# Sequence changes in a nanobody against Gp65

The target is Gp65 from Caballeronia: MGAYVYIHKPGLPGAVSQTAVRRADGKQHWISFPDCPFAGIEEEYEIYFPYPRNLEMRAQLVAWLDYWNLSYGVER

The starting nanobody, numbered sequentially along its chain: EVQLVESGGGVVQPGGSLRLSCAASGFTSNWRAMYWYRQAAGIERELIARIHADGDAYYVDSVKGRFTISRDNSENTMYLQMNSLRAEDTGLYYCAKAFINKRNGGREKIWGQGTLVTVSS

In silico complex, binder last:
Amino acid sequence: MGAYVYIHKPGLPGAVSQTAVRRADGKQHWISFPDCPFAGIEEEYEIYFPYPRNLEMRAQLVAWLDYWNLSYGVER
Amino acid sequence: EVQLVESGGGVVQPGGSLRLSCAASGFTSNWRAMYWYRQAAGIERELIARIHADGDAYYVDSVKGRFTISRDNSENTMYLQMNSLRAEDTGLYYCAKAFINKRNGGREKIWGQGTLVTVSS
């Protein structure tokens, strides 16, 4: 099973949260941000992004998180 | 199939304490986040706390400082310690567990049946 990176929504800078594009697809609530390599799954207080095994794709996600200085956890 | 069973609900006076348990049974190969929700009569369920497998916990403001979520991965059990209970904490308390829907890669929840907490004089 794959891992996820998660971030907390209350801590998002306005410059990030205002760029979000949301899409509901069945029971899933998807959220996308400019320059983030993956759409996330949105919950009430957190957003979950894929944490891929491919190191180049992982580094792209981490670069986006680091650019915005976002704290994140990993759910394995 | 995975099943969740809550326990520990009951009647308690304001200011009192209760400890809820949520036991997971069935096949569970990887633990994802587990959640406590509550539902007062006539209202949608509301998330109150979430805990990841590594113990990282999140609480909504209305319960911070009063409730503590914990989990025991070796027993597939999650707990909610509720202190300083108030009348507005009355409701049906549900546990939930995240899983990945392999068909679409989506993140979904499995729900328990709920355990009733009544805070009254």
């Amino acid at each position: 099973m794959g891992a996820y990176v998660y971030i907390h929504k209350p801590g998002l800078p306005g410059a990030v949260s205002q760029t979000a594009v949301r899409r509901a697809d069945g029971k899933q609530h998807w959220i996308s941000f400019p320059d983030c390599p993956f759409a996330g799954i949105e919950e009430e207080y957190e957003i979950y992004f894929p944490y891929p095994r491919n190191l180049e794709m992982r580094a792209q996600l981490v670069a986006w998180l680091d650019y915005w200085n976002l704290s994140y956890g990993v759910e394995r | 199939e995975v099943q969740l069973v809550e326990s520990g609900g009951g009647v308690v006076q304001p200011g009192g304490s209760l400890r809820l348990s949520c036991a997971a049974s069935g096949f569970t190969s990887n633990w994802r986040a587990m959640y406590w929700y509550r539902q007062a009569a006539g209202i949608e369920r509301e998330l109150i706390a979430r805990i990841h497998a590594d113990g990282d916990a999140y609480y909504v403001d209305s319960v911070k400082g009063r409730f503590t979520i914990s989990r025991d991965n070796s027993e597939n059990t999650m707990y909610l310690q509720m202190n300083s209970l108030r009348a507005e904490d009355t409701g049906l308390y549900y546990c939930a567990k995240a899983f990945i829907n392999k068909r679409n890669g989506g993140r979904e929840k499995i729900w328990g049946q709920g355990t009733l907490v009544t805070v009254s004089s």

Every structure and binding outcome here is a computed prediction, and none has been measured in the lab.

Variant 1. Glutamate in place of Arg107, in the binder's CDR3, is a predicted loss for binding. The arginine forms salt bridges with the target's Glu43 and Glu75 and lies against Ile41 and Tyr48, while its backbone hydrogen-bonds to Gln28. The variant has no reliable pose, probably because an acid cannot replace arginine between acidic partners. The starting sequence remains the working design.

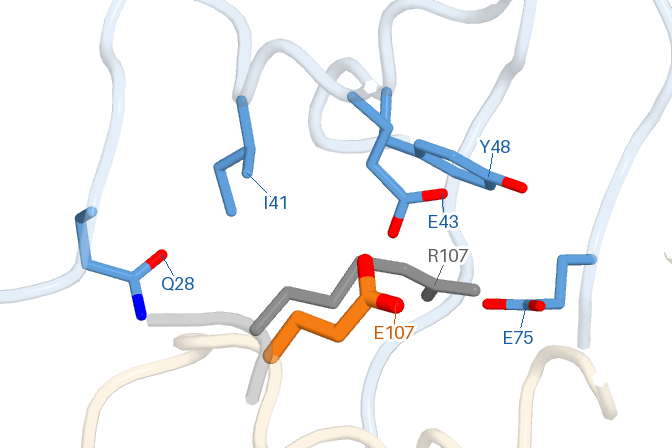
Binder Arg107 (gray) and its glutamate replacement (orange), overlaid on the earlier pose, with target Gln28, Ile41, Glu43, Tyr48 and Glu75 in blue. The close-ups each come from a single predicted structure, whose polar contacts are dashed; the text follows the consensus of the predictions, so the two can differ.

Variant 2. With tryptophan in place of Asn30 in CDR1, the binder is predicted to fall far short of the working design. Asn30 has no lasting contact with the target, and the variant cannot be placed with confidence, so the contacts leave this loss unexplained.

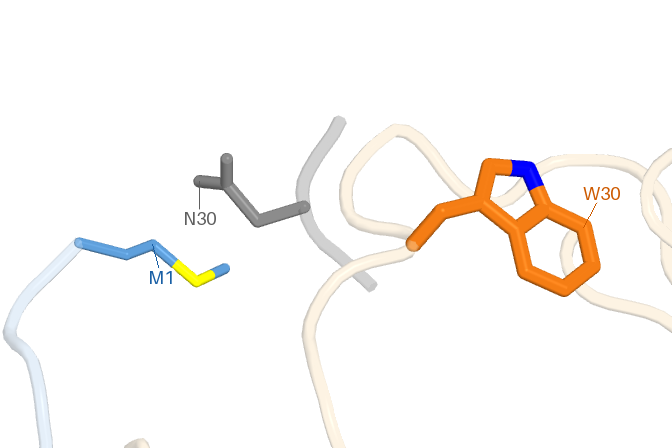
Tryptophan in place of Asn30, overlaid on the earlier pose, with target Met1.

Variant 3. Phenylalanine in place of Arg107 results in much weaker predicted binding. A ring could in principle rest against the target's Ile41 and Tyr48, but it brings no charge to pair with Glu43 and Glu75. No convincing complex emerges.

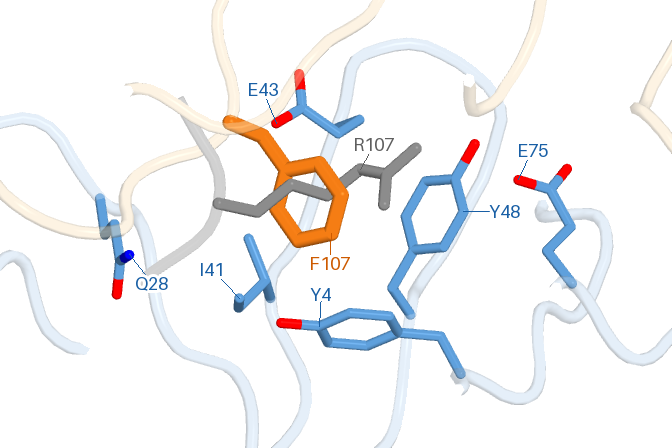
Phenylalanine in place of Arg107, with target Ile41, Glu43, Tyr48 and Glu75.

Variant 4. Tyrosine in place of Arg107 renders the nanobody a far weaker binder in the prediction. Its position on the target becomes uncertain. Tyrosine's hydroxyl can donate a hydrogen bond to a carboxylate, but that appears to be a poor substitute for arginine's salt bridges.

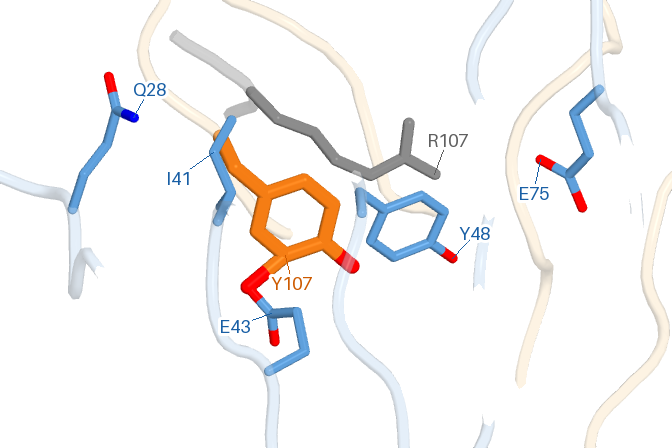
Tyrosine in place of Arg107, with target Gln28, Glu43, Tyr48 and Glu75.

Variant 5. Alanine in place of Gly105 in CDR3 severely compromises predicted affinity. The glycine's backbone hydrogen-bonds to the target's Tyr4, whereas the variant finds no dependable pose. Glycine allows backbone angles that alanine resists, so the loop may need it to hold its shape.

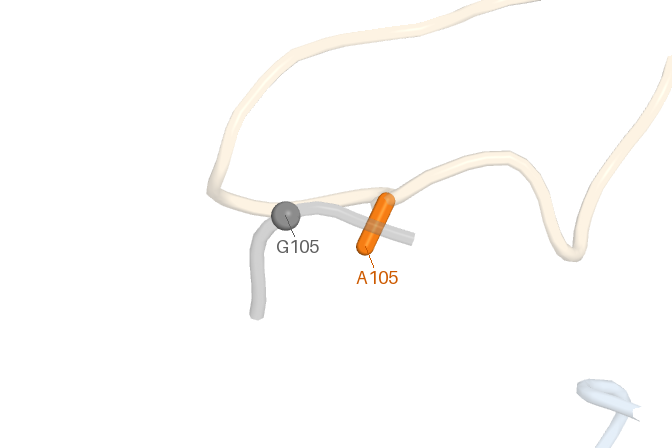
Alanine in place of Gly105, overlaid on the earlier pose.

Variant 6. Here leucine in place of Tyr58, in CDR2, raises predicted binding. The tyrosine rests against the target's Tyr45, while the leucine settles against neighboring Glu46. The smaller, branched side chain may fit better along the nonpolar stem of that glutamate. Leu58 joins the working design.

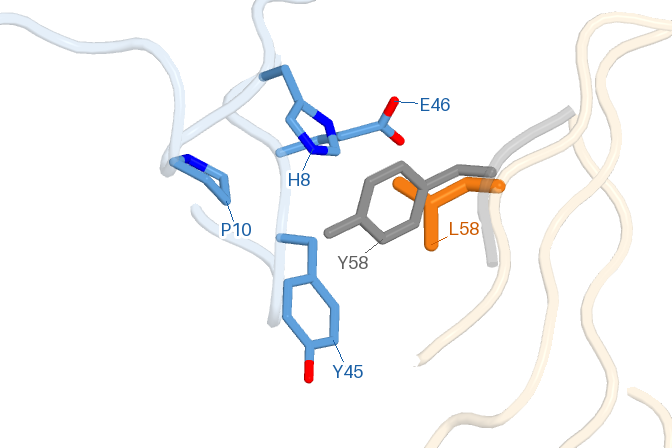
Leucine in place of Tyr58, with target His8, Pro10, Tyr45 and Glu46.

Variant 7. Lysine in place of Ala33 in CDR1 is a large loss for computed binding. The alanine's backbone hydrogen-bonds to the target's Glu75, and with lysine the complex is no longer well defined. A positive charge looks attractive near an acid, but there may be no room for a long side chain where the backbone comes so close.

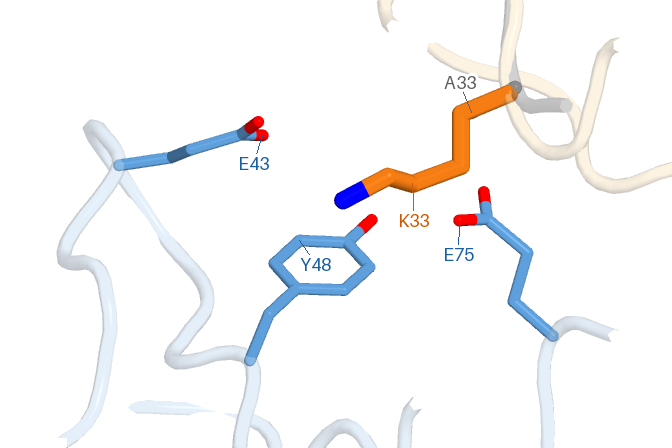
Lysine in place of Ala33, overlaid on the earlier pose, with target Glu43, Tyr48 and Glu75.

Variant 8. With arginine in place of Gly106 in CDR3, the binder is predicted to outperform the working design. The glycine only grazes the target's Tyr4, Gln28 and Ile41, but the arginine reaches Asp25 for a salt bridge and lies against Trp30. Next door, binder Arg107 gains a backbone hydrogen bond to target Tyr4 and loses its contact with Ile41. Arginine's flat, charged tip suits both acids and aromatic rings, which plausibly explains the gain. The change is kept.

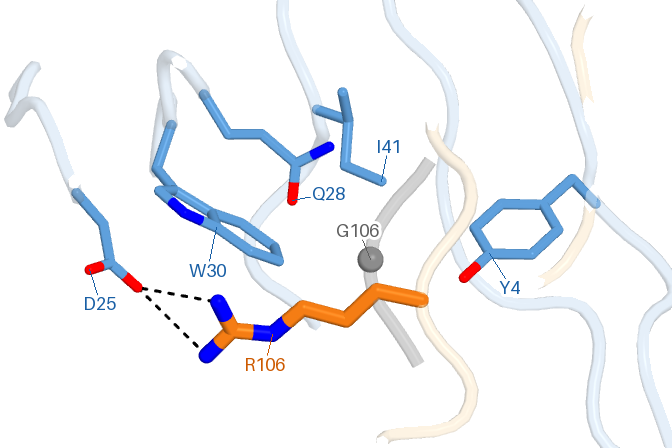
Arginine in place of Gly106, with target Tyr4, Asp25, Gln28, Trp30 and Ile41.

Variant 9. Aspartate in place of Arg32 in CDR1 leads to sharply weakened predicted binding. The arginine lies along the target's Glu75, forms a salt bridge with it and hydrogen-bonds to the backbone of Gly2. Aspartate instead puts a negative charge beside Glu75, and binder His52 stops packing against that residue. Repulsion is the likely cause.

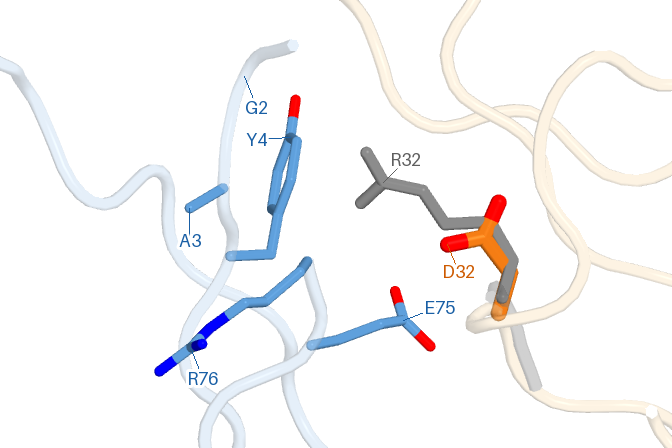
Aspartate in place of Arg32, with target Gly2, Tyr4, Glu75 and Arg76.

Variant 10. Lysine in place of Arg107 makes the nanobody much less potent at binding, as modelled. In the working design, the arginine bridges the target's Glu43 and Glu75, lies against Tyr4 and Tyr48, and hydrogen-bonds to Tyr48. Lysine keeps the charge yet gives no trustworthy pose, suggesting that the site also needs arginine's reach and its broad guanidinium group.

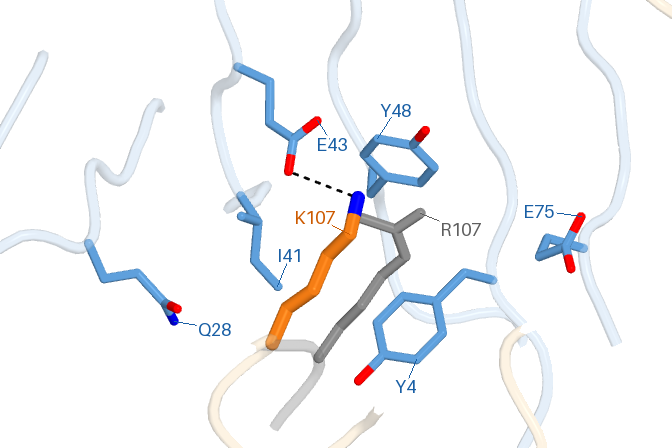
Lysine in place of Arg107, with target Tyr4, Glu43, Tyr48 and Glu75.

Variant 11. Glycine in place of Arg32 boosts predicted affinity. The arginine's contacts with the target's Gly2 and Glu75 give way to a backbone-to-backbone hydrogen bond with Arg76. Binder Trp31 now nestles against target Tyr4 and Glu75 and hydrogen-bonds to the Glu75 backbone, although binder Asp56 loses its hydrogen bond to target Tyr6. Glycine seems to let CDR1 adopt a fit worth more than the salt bridge. Gly32 is carried forward.

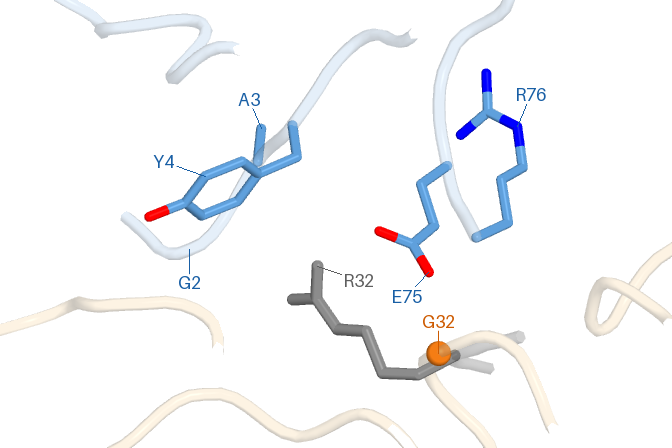
Glycine in place of Arg32, with target Gly2, Tyr4, Glu75 and Arg76.

Variant 12. Here leucine in place of Lys109, in CDR3, greatly lowers predicted binding. The lysine forms a salt bridge with Glu43 on a target loop. Leucine offers that acid neither a charge nor a hydrogen bond, which may be why the variant lacks a clear binding position.

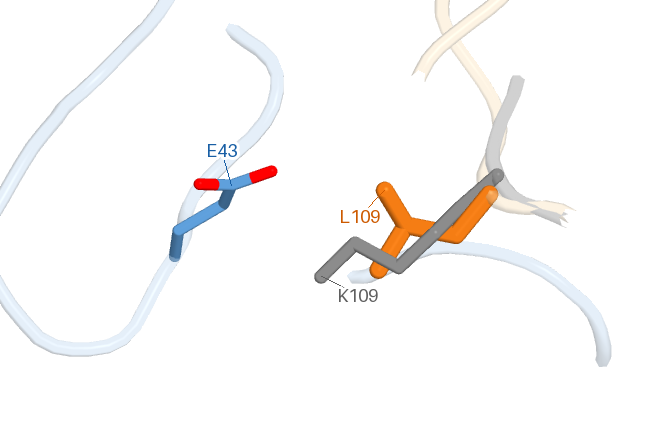
Leucine in place of Lys109, overlaid on the earlier pose, with target Glu43.

Variant 13. Tryptophan in place of Ala53 in CDR2 is a loss for modelled binding. The alanine just brushes the target's Arg76, and the much larger tryptophan makes no stable contact. Meanwhile, binder Trp31 loses its hold on target Tyr4 and Glu75. The added bulk appears to disturb CDR1 while contributing nothing of its own.

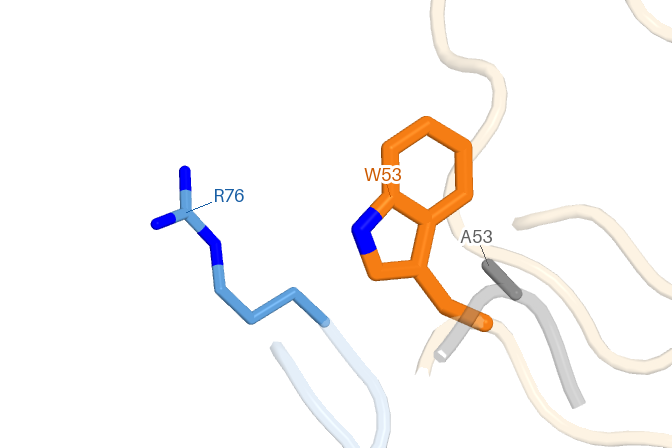
Tryptophan in place of Ala53, with target Arg76.

Variant 14. With aspartate in place of Lys109, the binder is expected to underperform the working design by a wide margin. The target's Glu43 loses a salt-bridge partner, and no reliable complex is found. Since neutral leucine also fares badly, the missing positive side chain is the simplest explanation, with repulsion a possible extra cost.

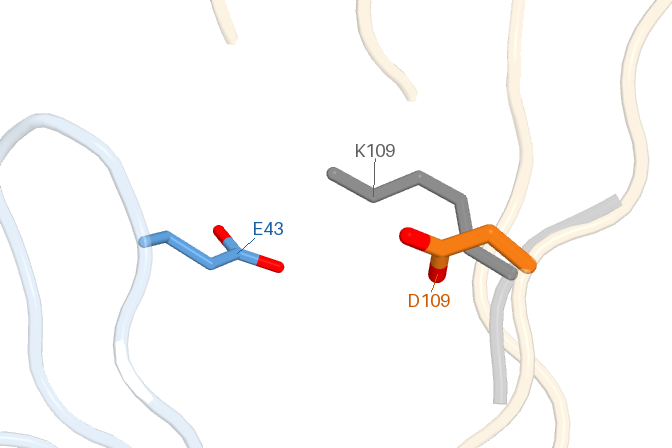
Aspartate in place of Lys109, overlaid on the earlier pose, with target Glu43.

Variant 15. The predicted consequence of serine in place of Ala98, in CDR3, is much weaker binding. The alanine makes only glancing contact with the target's Glu75, yet adding a hydroxyl leaves the pose unresolved. The contacts do not account for so large an effect.

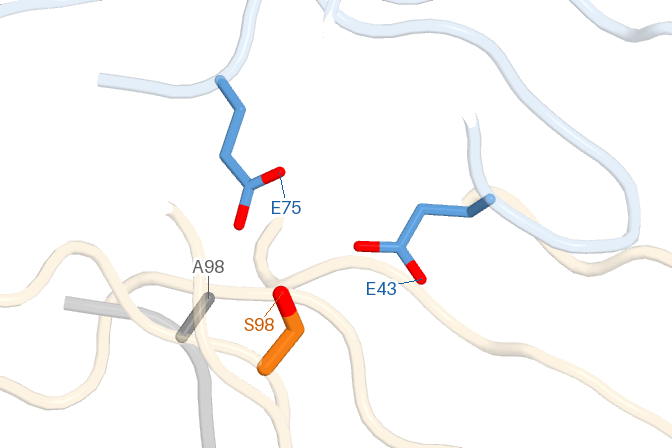
Serine in place of Ala98, with target Glu43 and Glu75.

Variant 16. Tryptophan in place of Arg107 heavily compromises computed affinity. In the working design, the arginine is surrounded by the target's Tyr4, Ile41 and Tyr48 while pairing with Glu43 and Glu75. The variant has no settled pose, and a bulky, neutral indole presumably matches neither the shape nor the charge of this site.

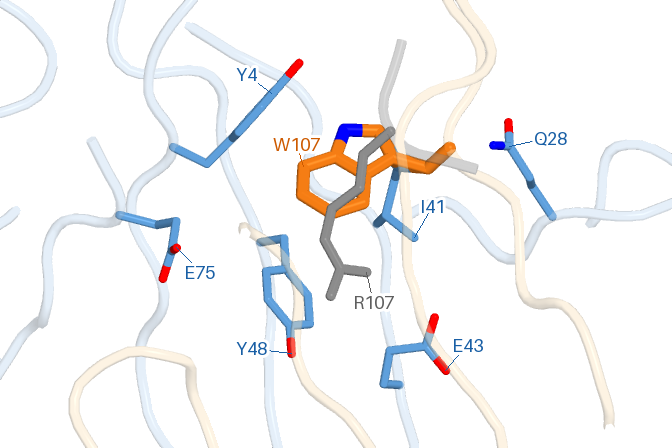
Tryptophan in place of Arg107, with target Tyr4, Ile41, Glu43, Tyr48 and Glu75.

The best design is variant 11, which combines Gly32, Leu58 and Arg106. It has a confidently modelled interface and is predicted to bind far better than the start.

Its sequence: EVQLVESGGGVVQPGGSLRLSCAASGFTSNWGAMYWYRQAAGIERELIARIHADGDALYVDSVKGRFTISRDNSENTMYLQMNSLRAEDTGLYYCAKAFINKRNGRREKIWGQGTLVTVSS

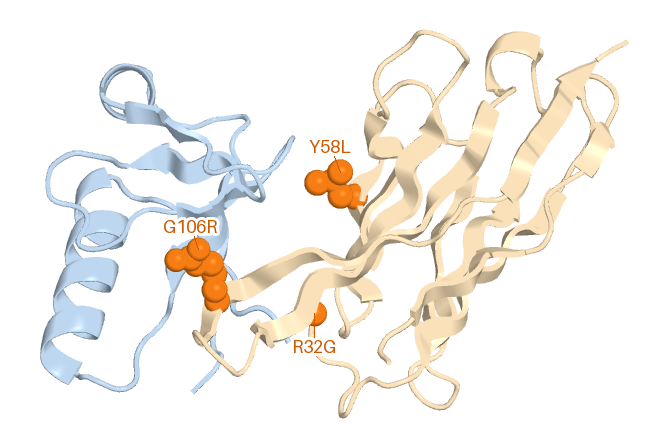
The final complex, with the target pale blue, the binder pale orange and the side chains that differ from the start as orange spheres.

Against Gp65, the predictions favor well-placed positive side chains in CDR3. Arg107 pairs with the target's Glu43 and Glu75, and glutamate, lysine and the aromatics tried all fall short of it. Lys109 also pairs with Glu43 and is preferred to leucine or aspartate. Arg106 covers target Trp30, though its salt bridge to Asp25 is absent from the final model.

In CDR1, they favor small residues at 32 and 33, whose backbones bond to target Arg76 and Glu75 while binder Trp31 supplies the packing. In CDR2, leucine at 58 suits target Tyr45 and Glu46. The binder's Tyr35, Tyr37, Leu47, Arg50 and Val60 line the target stretch from Glu43 to Glu46, and its His52 bonds to target Tyr6 and Tyr48, but no variant tests these positions.

The predictions argue against acids at binder positions 32, 107 and 109, tryptophan at 30 or 53, and even small additions to Ala98 or Gly105. Overall, they favor a binder that meets this target's acidic residues with basic side chains of suitable shape and stays compact where its own backbone makes the contact.